Target, a DUF5678 domain-containing protein from a Poribacteria bacterium: MLITGDKKKDKKLWQDVKWSREHSQELHDNYERMWVAIYDQQVVASDKKPRMVEKIALEKTGVSRKELYIIYVEDSKALYRQAEF

Starting design, a 94-residue minibinder: NEEPSAEEKEALKAMLRSRVNFVKSELKESGEISPEMAAILTRIATALSNGGSAESIDKKEMRRALRFLKKYSKRSGGNADEIIAAIEEALKQQ

A model of the two together, with the target as the first chain:
């Protein structure tokens, strides 16, 4: 059940998921209709294309892709899948 | 028993859905995914997230998705490897 194969890194990852939910308004205000990568409880990359977000975040953080939480920020008019999270 | 906490289950669900959405976005942009396969991937992500049990998922659909994802992941430098691993673990548990 470990995502990264490291329990400490997996715990850090779920803290980033939790952070994104707690800051959903800030994400919607600043990154509407963009992909964002969240690492260490902050946005480390944003772009319209998910592969570019991943590339930038990998370069900036030096971690593996399994340690990044990459999501699309929906606007309020398109809240069908994001609202289920 | 080492059952994951409710928070750990939610994080695993979020990560799986995040990666499925990433892959679907890439494949829709390239025109490389049918609506049927996209629906299969969504059902698998939802079922795996809702309690970790794979017994309610059609094994044929999981194997079909697995074959599709392996081909995509091979040509994309591993973009679906996390999803593949989750499906393989689910199939192993029966």
């Amino acid at each position: 059940m470990l995502i990264t194969g490291d329990k400490k890194k997996d715990k850090k990852l779920w803290q980033d998921v939790k952070w994104s939910r707690e800051h959903s308004q800030e994400l919607h205000d600043n990154y509407e209709r963009m992909w964002v990568a969240i690492y260490d409880q902050q946005v480390v990359a944003s772009d319209k294309k998910p592969r570019m977000v991943e590339k930038i975040a990998l370069e900036k953080t030096g971690v593996s892709r399994k340690e990044l939480y990459i999501i699309y920020v929906e606007d309020s008019k398109a809240l069908y899948r994001q609202a289920e999270f | 028993n080492e059952e994951p906490s409710a928070e750990e289950k939610e994080a695993l669900k979020a990560m799986l859905r995040s990666r499925v959405n990433f892959v679907k976005s890439e494949l829709k942009e390239s025109g490389e995914i049918s609506p049927e396969m996209a629906a299969i991937l969504t059902r698998i992500a939802t079922a795996l997230s809702n309690g970790g049990s794979a017994e309610s998922i059609d094994k044929k659909e999981m194997r079909r998705a697995l074959r599709f994802l392996k081909k995509y992941s091979k040509r994309s430098g591993g973009n679906a490897d996390e999803i593949i691993a989750a499906i393989e673990e689910a199939l192993k548990q029966q």

The site on the target combines hydrophobic residues (Met1, Ile3, Leu13, Trp14, Val17, Trp35, Pro50, Tyr69 and Ile70) with charged ones (Arg21, Lys49, Arg51, Glu54, Arg65 and Lys66). The binder meets it mainly with its first and fourth helices, and all replacements are in the binder. Every structure and effect on binding described here is predicted by computation rather than measured.

## Trial 1

Problem: How does Asn79Tyr, in the fourth helix, affect the starting design?

Solution: It is predicted to improve binding and is carried forward. Asn79 makes a hydrogen bond from its backbone to the target's Arg65. Tyr79 hydrogen-bonds to that arginine's backbone and lies against both it and the target's Ile70. The broad ring probably helps by covering surface that asparagine cannot reach.

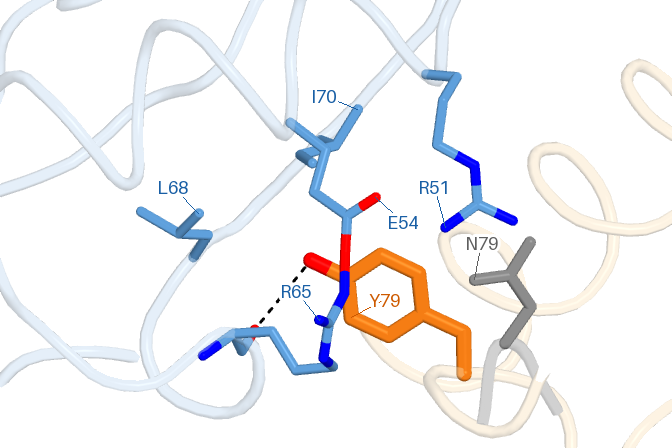
Asn79Tyr with target Arg51, Glu54, Arg65, Leu68 and Ile70, showing the old side chain in gray, the new in orange and the target in blue. The close-ups each come from a single predicted structure, whose polar contacts are dashed; only those that persist from model to model count as bonds in the text.

## Trial 2

Problem: What follows from Glu10Leu and Phe22Ser, both in the first helix?

Solution: Predicted affinity decreases sharply, and the pair is dropped. Leu10 cannot keep glutamate's salt bridge to the target's Arg21. Phe22 rests on target Pro50, Arg51, Glu54 and Ile70, whereas little Ser22 reaches only Trp35 and Pro50. Losing the ring is a plausible cause, though neither replacement is tested alone.

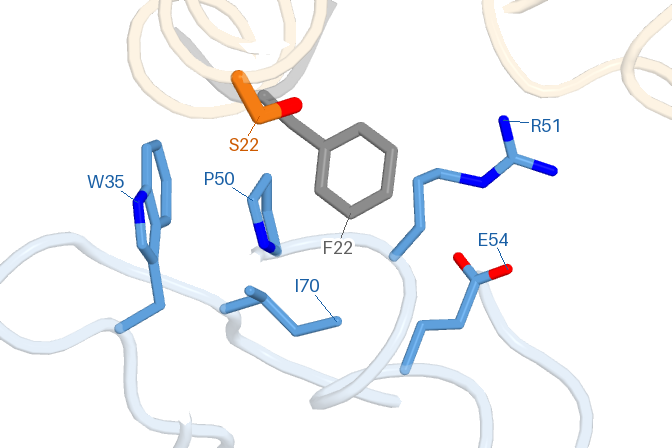
Phe22Ser with target Trp35, Pro50, Arg51, Glu54 and Ile70.

## Trial 3

Problem: How does the design fare with Glu10Phe and Ala11Asp in the first helix?

Solution: The pair is predicted to impair binding and is set aside. Phe10 leans on the target's Arg21, and the salt bridge to that residue passes from Glu10 to Asp11. This puts a charge against target Trp14 and Val17, where alanine offered Trp14 a methyl group. Partly burying that charge may be costly, but either replacement could be responsible.

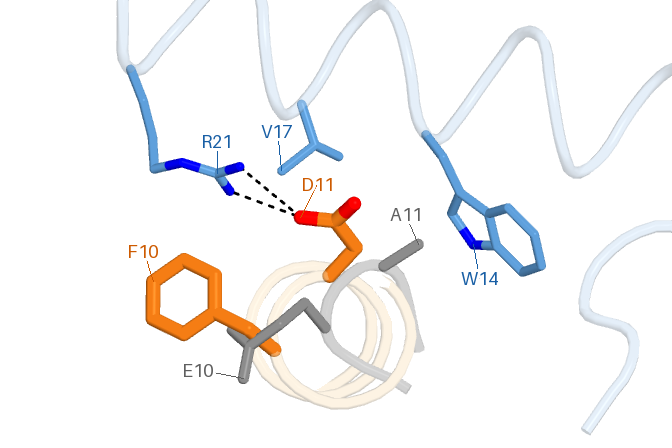
Ala11Asp and Glu10Phe with target Trp14, Val17 and Arg21.

## Trial 4

Problem: What happens with Pro4Leu in the opening loop and Ser18Ala in the first helix?

Solution: Predicted affinity increases, and both are kept. Pro4 only grazes the target's Met1, while Leu4 settles against its Trp14. Ala18 retains serine's contact with target Tyr69 but gives up a hydrogen bond to the backbone of Ile70. Leucine suits an aromatic surface and alanine favors a helix, so either may help. The binder also shifts on the target, which further blurs the credit.

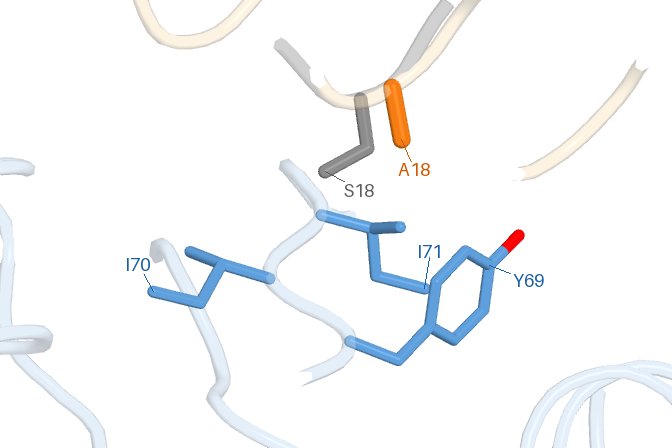
Ser18Ala with target Tyr69, Ile70 and Ile71.

## Trial 5

Problem: What is the effect of Ala14Met in the first helix with Tyr79His in the fourth?

Solution: Together they are predicted to impair binding, and neither is kept. Met14 reaches target Val17 and Arg21, where alanine only brushed Val17 and Tyr69. Tyr79 now lies on target Arg65 and Lys66; His79 keeps Arg65, leaves Lys66 and hydrogen-bonds to Glu54. The smaller, more polar ring may cover this patch less well, although its effect cannot be separated from methionine's.

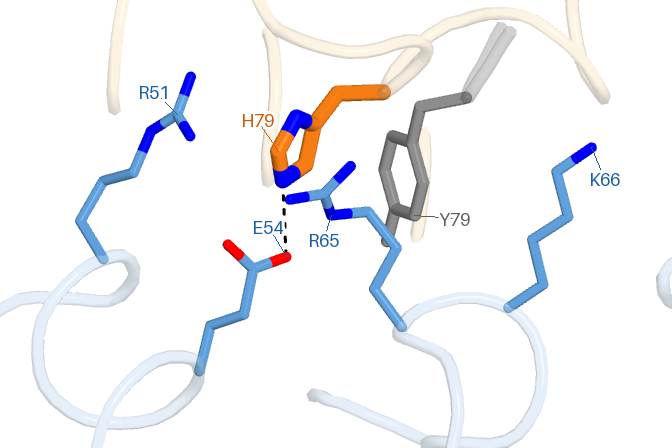
Tyr79His with target Arg51, Glu54, Arg65 and Lys66.

## Trial 6

Problem: How does Glu26Asp, in the first helix, compare with the best design so far?

Solution: Predicted affinity decreases, so glutamate stays. Glu26 lies along the target's Arg51, while Asp26 forms a salt bridge with it. Aspartate is one carbon shorter and less suited to a helix, so poorer packing or helix stability may outweigh the charge pairing.

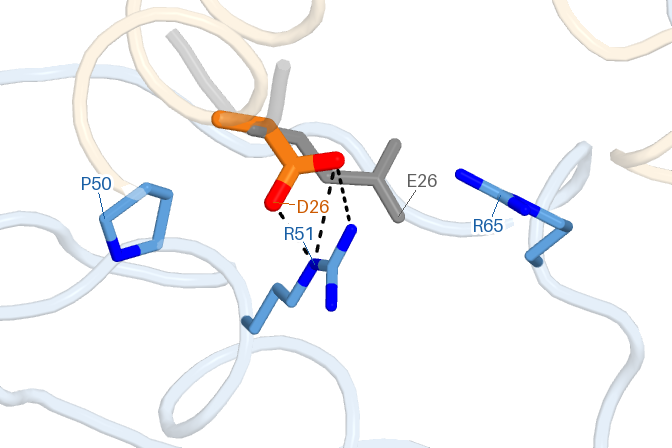
Glu26Asp with target Pro50, Arg51 and Arg65.

## Trial 7

Problem: What does Asp81Glu do in the fourth helix?

Solution: It is predicted to impair binding and is dropped. Asp81 skims the target's Lys66, and Glu81 has no consistent partner. Elsewhere, the binder's Arg19 leaves Lys66 while its Tyr79 gains contact with target Ile70. These mixed changes offer no clear explanation.

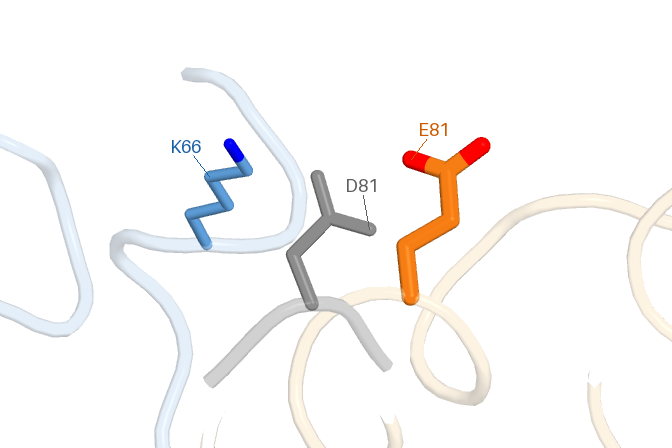
Asp81Glu with target Lys66.

## Trial 8

Problem: What results from combining Glu26Asp and Glu29Gln in the first helix?

Solution: Predicted affinity decreases, and the pair is discarded. Asp26 again trades packing against the target's Arg51 for a salt bridge. Glu29 rests on target Lys49 and Arg51, but neutral Gln29 touches Pro50 instead. An acid should suit those basic neighbors, yet Glu26Asp loses ground alone, so glutamine's contribution is uncertain.

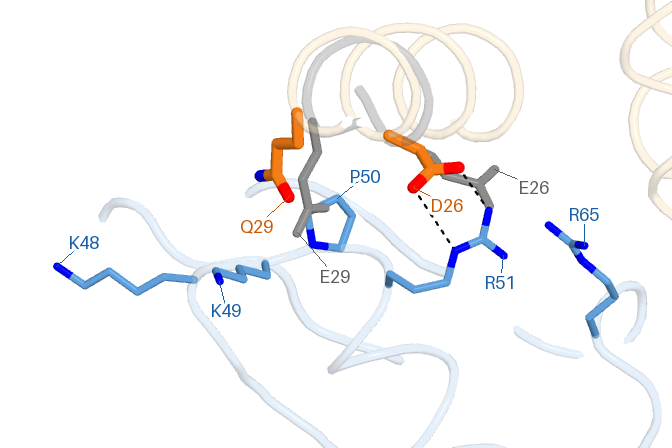
Glu29Gln and Glu26Asp with target Lys48, Lys49, Pro50, Arg51 and Arg65.

## Trial 9

Problem: How does the design respond to Met15Ile in the first helix and Ala86Val in the fourth?

Solution: The pair is predicted to improve binding and joins the best design so far. Met15 spans target Ile3, Leu13, Val17 and Tyr69, while Ile15 keeps just Leu13 and Val17. Val86 grazes target Met1, where alanine had no lasting contact, and the binder's Glu82 now meets Met1 too. Less flexible isoleucine may cost less to hold in place, but the gain could come from either replacement.

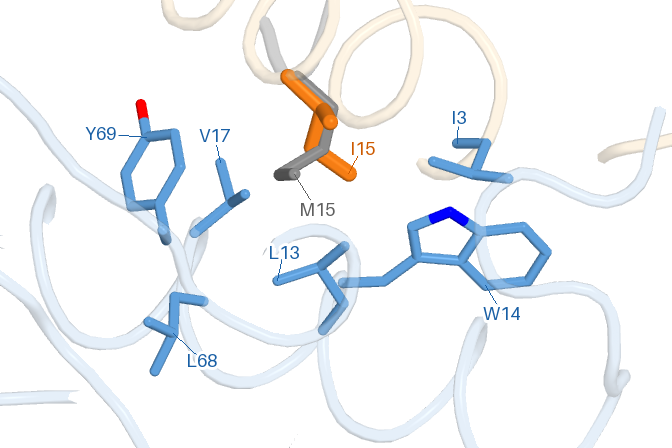
Met15Ile with target Ile3, Leu13, Trp14, Val17, Leu68 and Tyr69.

## Trial 10

Problem: What comes of Ala11Leu in the first helix with Glu88Lys in the fourth?

Solution: Predicted affinity decreases, so both are left behind. Ala11 sits against target Trp14 and Val17. Leu11 leaves Val17 and extends to Ile3, Asp10 and Leu13, while the binder's Arg19 loses its hydrogen bond to the Ile3 backbone. The extra bulk may disturb the helix's seating. Position 88 has no regular target contact in either form, though reversing its charge could still matter.

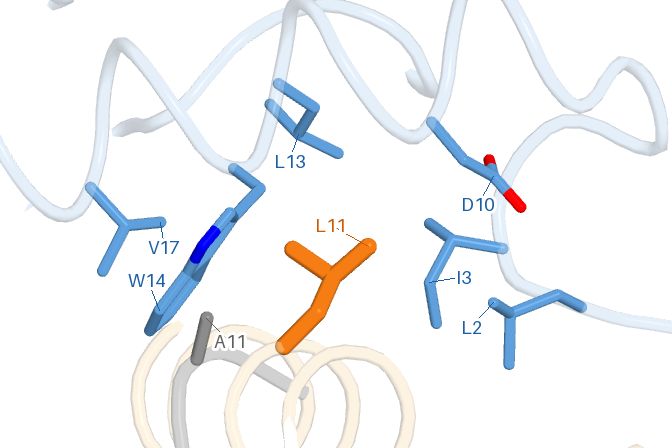
Ala11Leu with target Leu2, Ile3, Asp10, Leu13, Trp14 and Val17.

## Trial 11

Problem: What does Tyr79Thr do on its own?

Solution: It is predicted to impair binding severely, and tyrosine stays. Tyr79 lies on the target's Arg65, whereas Thr79 only glances off Arg51 and Arg65. The binder's Arg19 also loses contacts with target Ile3 and Lys66. Together with trial 1, this suggests that the patch needs the reach and flat face of a large ring.

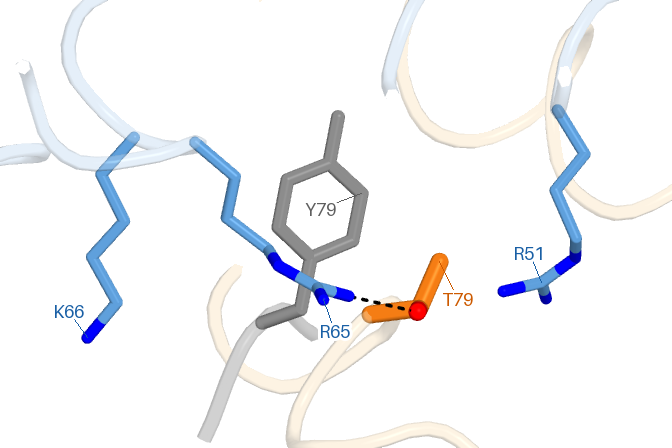
Tyr79Thr with target Arg51, Arg65 and Lys66.

## Trial 12

Problem: What happens when Tyr79Thr is paired with Asp81Glu?

Solution: Predicted affinity decreases steeply, and neither is adopted. Tyrosine's contact with the target's Arg65 disappears, leaving Thr79 without a stable partner. Glu81 forms a salt bridge to target Lys66 that Asp81 lacks, but this apparently cannot make up for the missing ring.

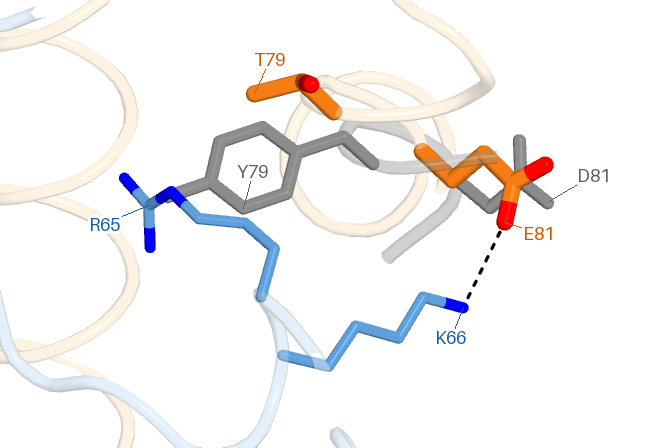
Tyr79Thr and Asp81Glu with target Arg65 and Lys66.

## Trial 13

Problem: How does Ala18Leu, in the first helix, affect the best design so far?

Solution: It is predicted to impair binding greatly, so alanine remains. Ala18 touches the target's Tyr69, and Leu18 touches both Tyr69 and Ile71. The added contact does not itself explain the drop. Since serine and alanine are both accommodated, the helix probably runs too close to this target strand for a bulky side chain.

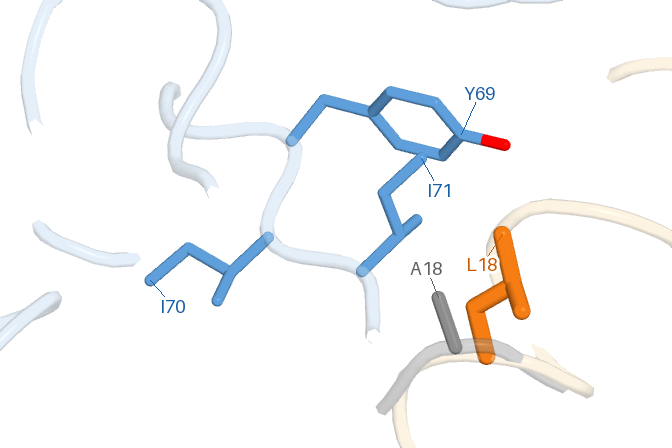
Ala18Leu with target Tyr69, Ile70 and Ile71.

## Trial 14

Problem: What is the outcome of Ala11Leu together with Tyr79Thr?

Solution: Predicted affinity decreases by a wide margin, and the pair is dropped. Leu11 again exchanges target Val17 for Ile3, Asp10 and Leu13 while keeping Trp14. Thr79 hydrogen-bonds to target Arg51 in place of tyrosine's packing on Arg65. Tyr79Thr alone causes a large decline, so leucine's share is unclear.

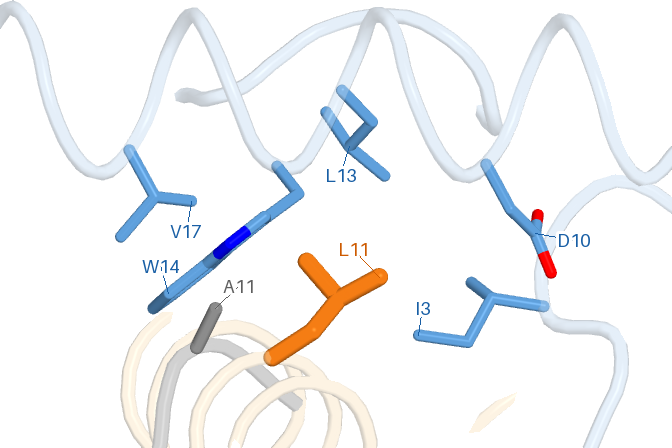
Ala11Leu with target Ile3, Asp10, Leu13, Trp14 and Val17.

## Trial 15

Problem: What does Glu82Ala do in the fourth helix?

Solution: Predicted affinity is about the same, and the replacement is not adopted. Glu82 touches target Met1 and Ile3 and forms a salt bridge with Lys66, while Ala82 keeps only Met1. The bridge seems to contribute little overall, perhaps because water competes for both charges.

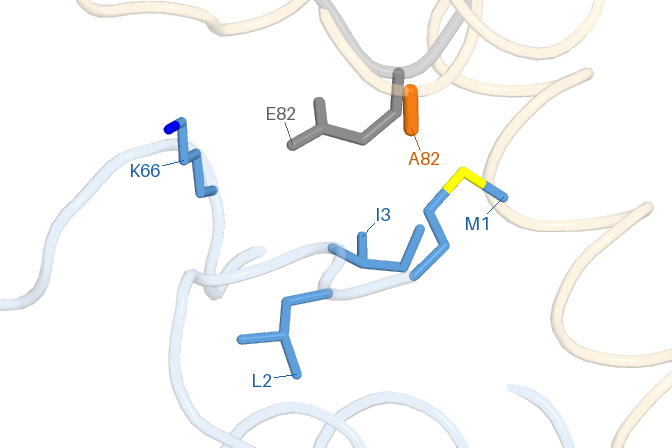
Glu82Ala with target Met1, Leu2, Ile3 and Lys66.

## Trial 16

Problem: What is the effect of Glu2Asp, in the opening loop?

Solution: It is predicted to leave binding essentially unchanged, so glutamate stays. Neither acid makes a persistent contact with the target, and the charge is preserved, which probably leaves the interface little to respond to.

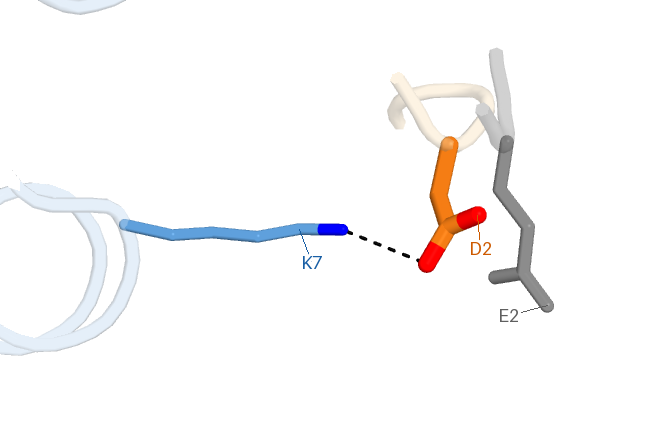
Glu2Asp with target Lys7.

## Trial 17

Problem: How does the design fare with Ser25Ala in the first helix and Ser76Tyr in the loop before the fourth?

Solution: The pair is predicted to impair binding and is not kept. Ala25 rests on the target's Trp35 just as serine does. Ser76 brushes target Arg65, and Tyr76 only brushes Arg51, so the ring finds little to cover. The binder's Arg19 loses contacts with target Ile3 and Lys66, but gains elsewhere leave the cause unresolved.

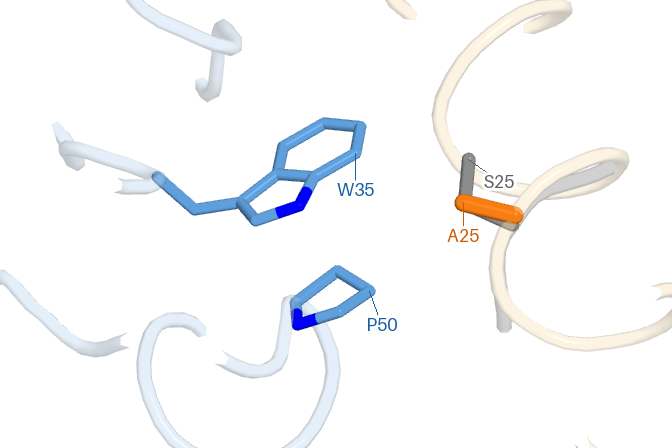
Ser25Ala with target Trp35 and Pro50.

## The best design and what the target wants

The best design overall comes from trial 9 and carries Pro4Leu, Met15Ile, Ser18Ala, Asn79Tyr and Ala86Val. It is predicted to bind far better than the starting design, and its interface is modelled with confidence.

Its sequence: NEELSAEEKEALKAILRARVNFVKSELKESGEISPEMAAILTRIATALSNGGSAESIDKKEMRRALRFLKKYSKRSGGYADEIIAVIEEALKQQ

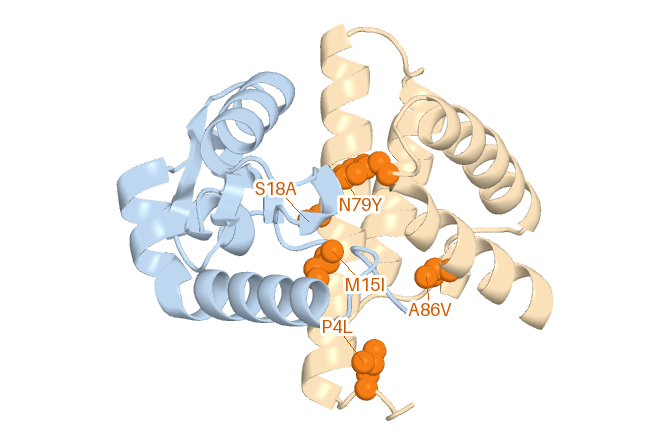
The whole final complex, with the target in pale blue, the binder in pale orange and the side chains that differ from the start as orange spheres.

The predictions most clearly favor a large aromatic side chain, tyrosine, at binder position 79 against the target's Arg65, and a small one at position 18 against its Tyr69. They also favor glutamate over aspartate at position 26, beside target Arg51, and aspartate over glutamate at position 81, for reasons the contacts leave unclear.

With less certainty, because the replacements come in pairs, they favor the binder's Phe22 across target Trp35, Pro50, Glu54 and Ile70, and the binder's Leu4, small Ala11 and Ile15 on the hydrophobic patch of target Leu13, Trp14 and Val17. Binder positions 2 and 82 tolerate the replacements tried.

The predictions argue against shrinking the ring at binder position 79 or adding bulk at 18, and more tentatively against removing the ring at 22 or placing bulk or charge at 11. On this target, close fit appears to matter more than an extra salt bridge or a longer reach.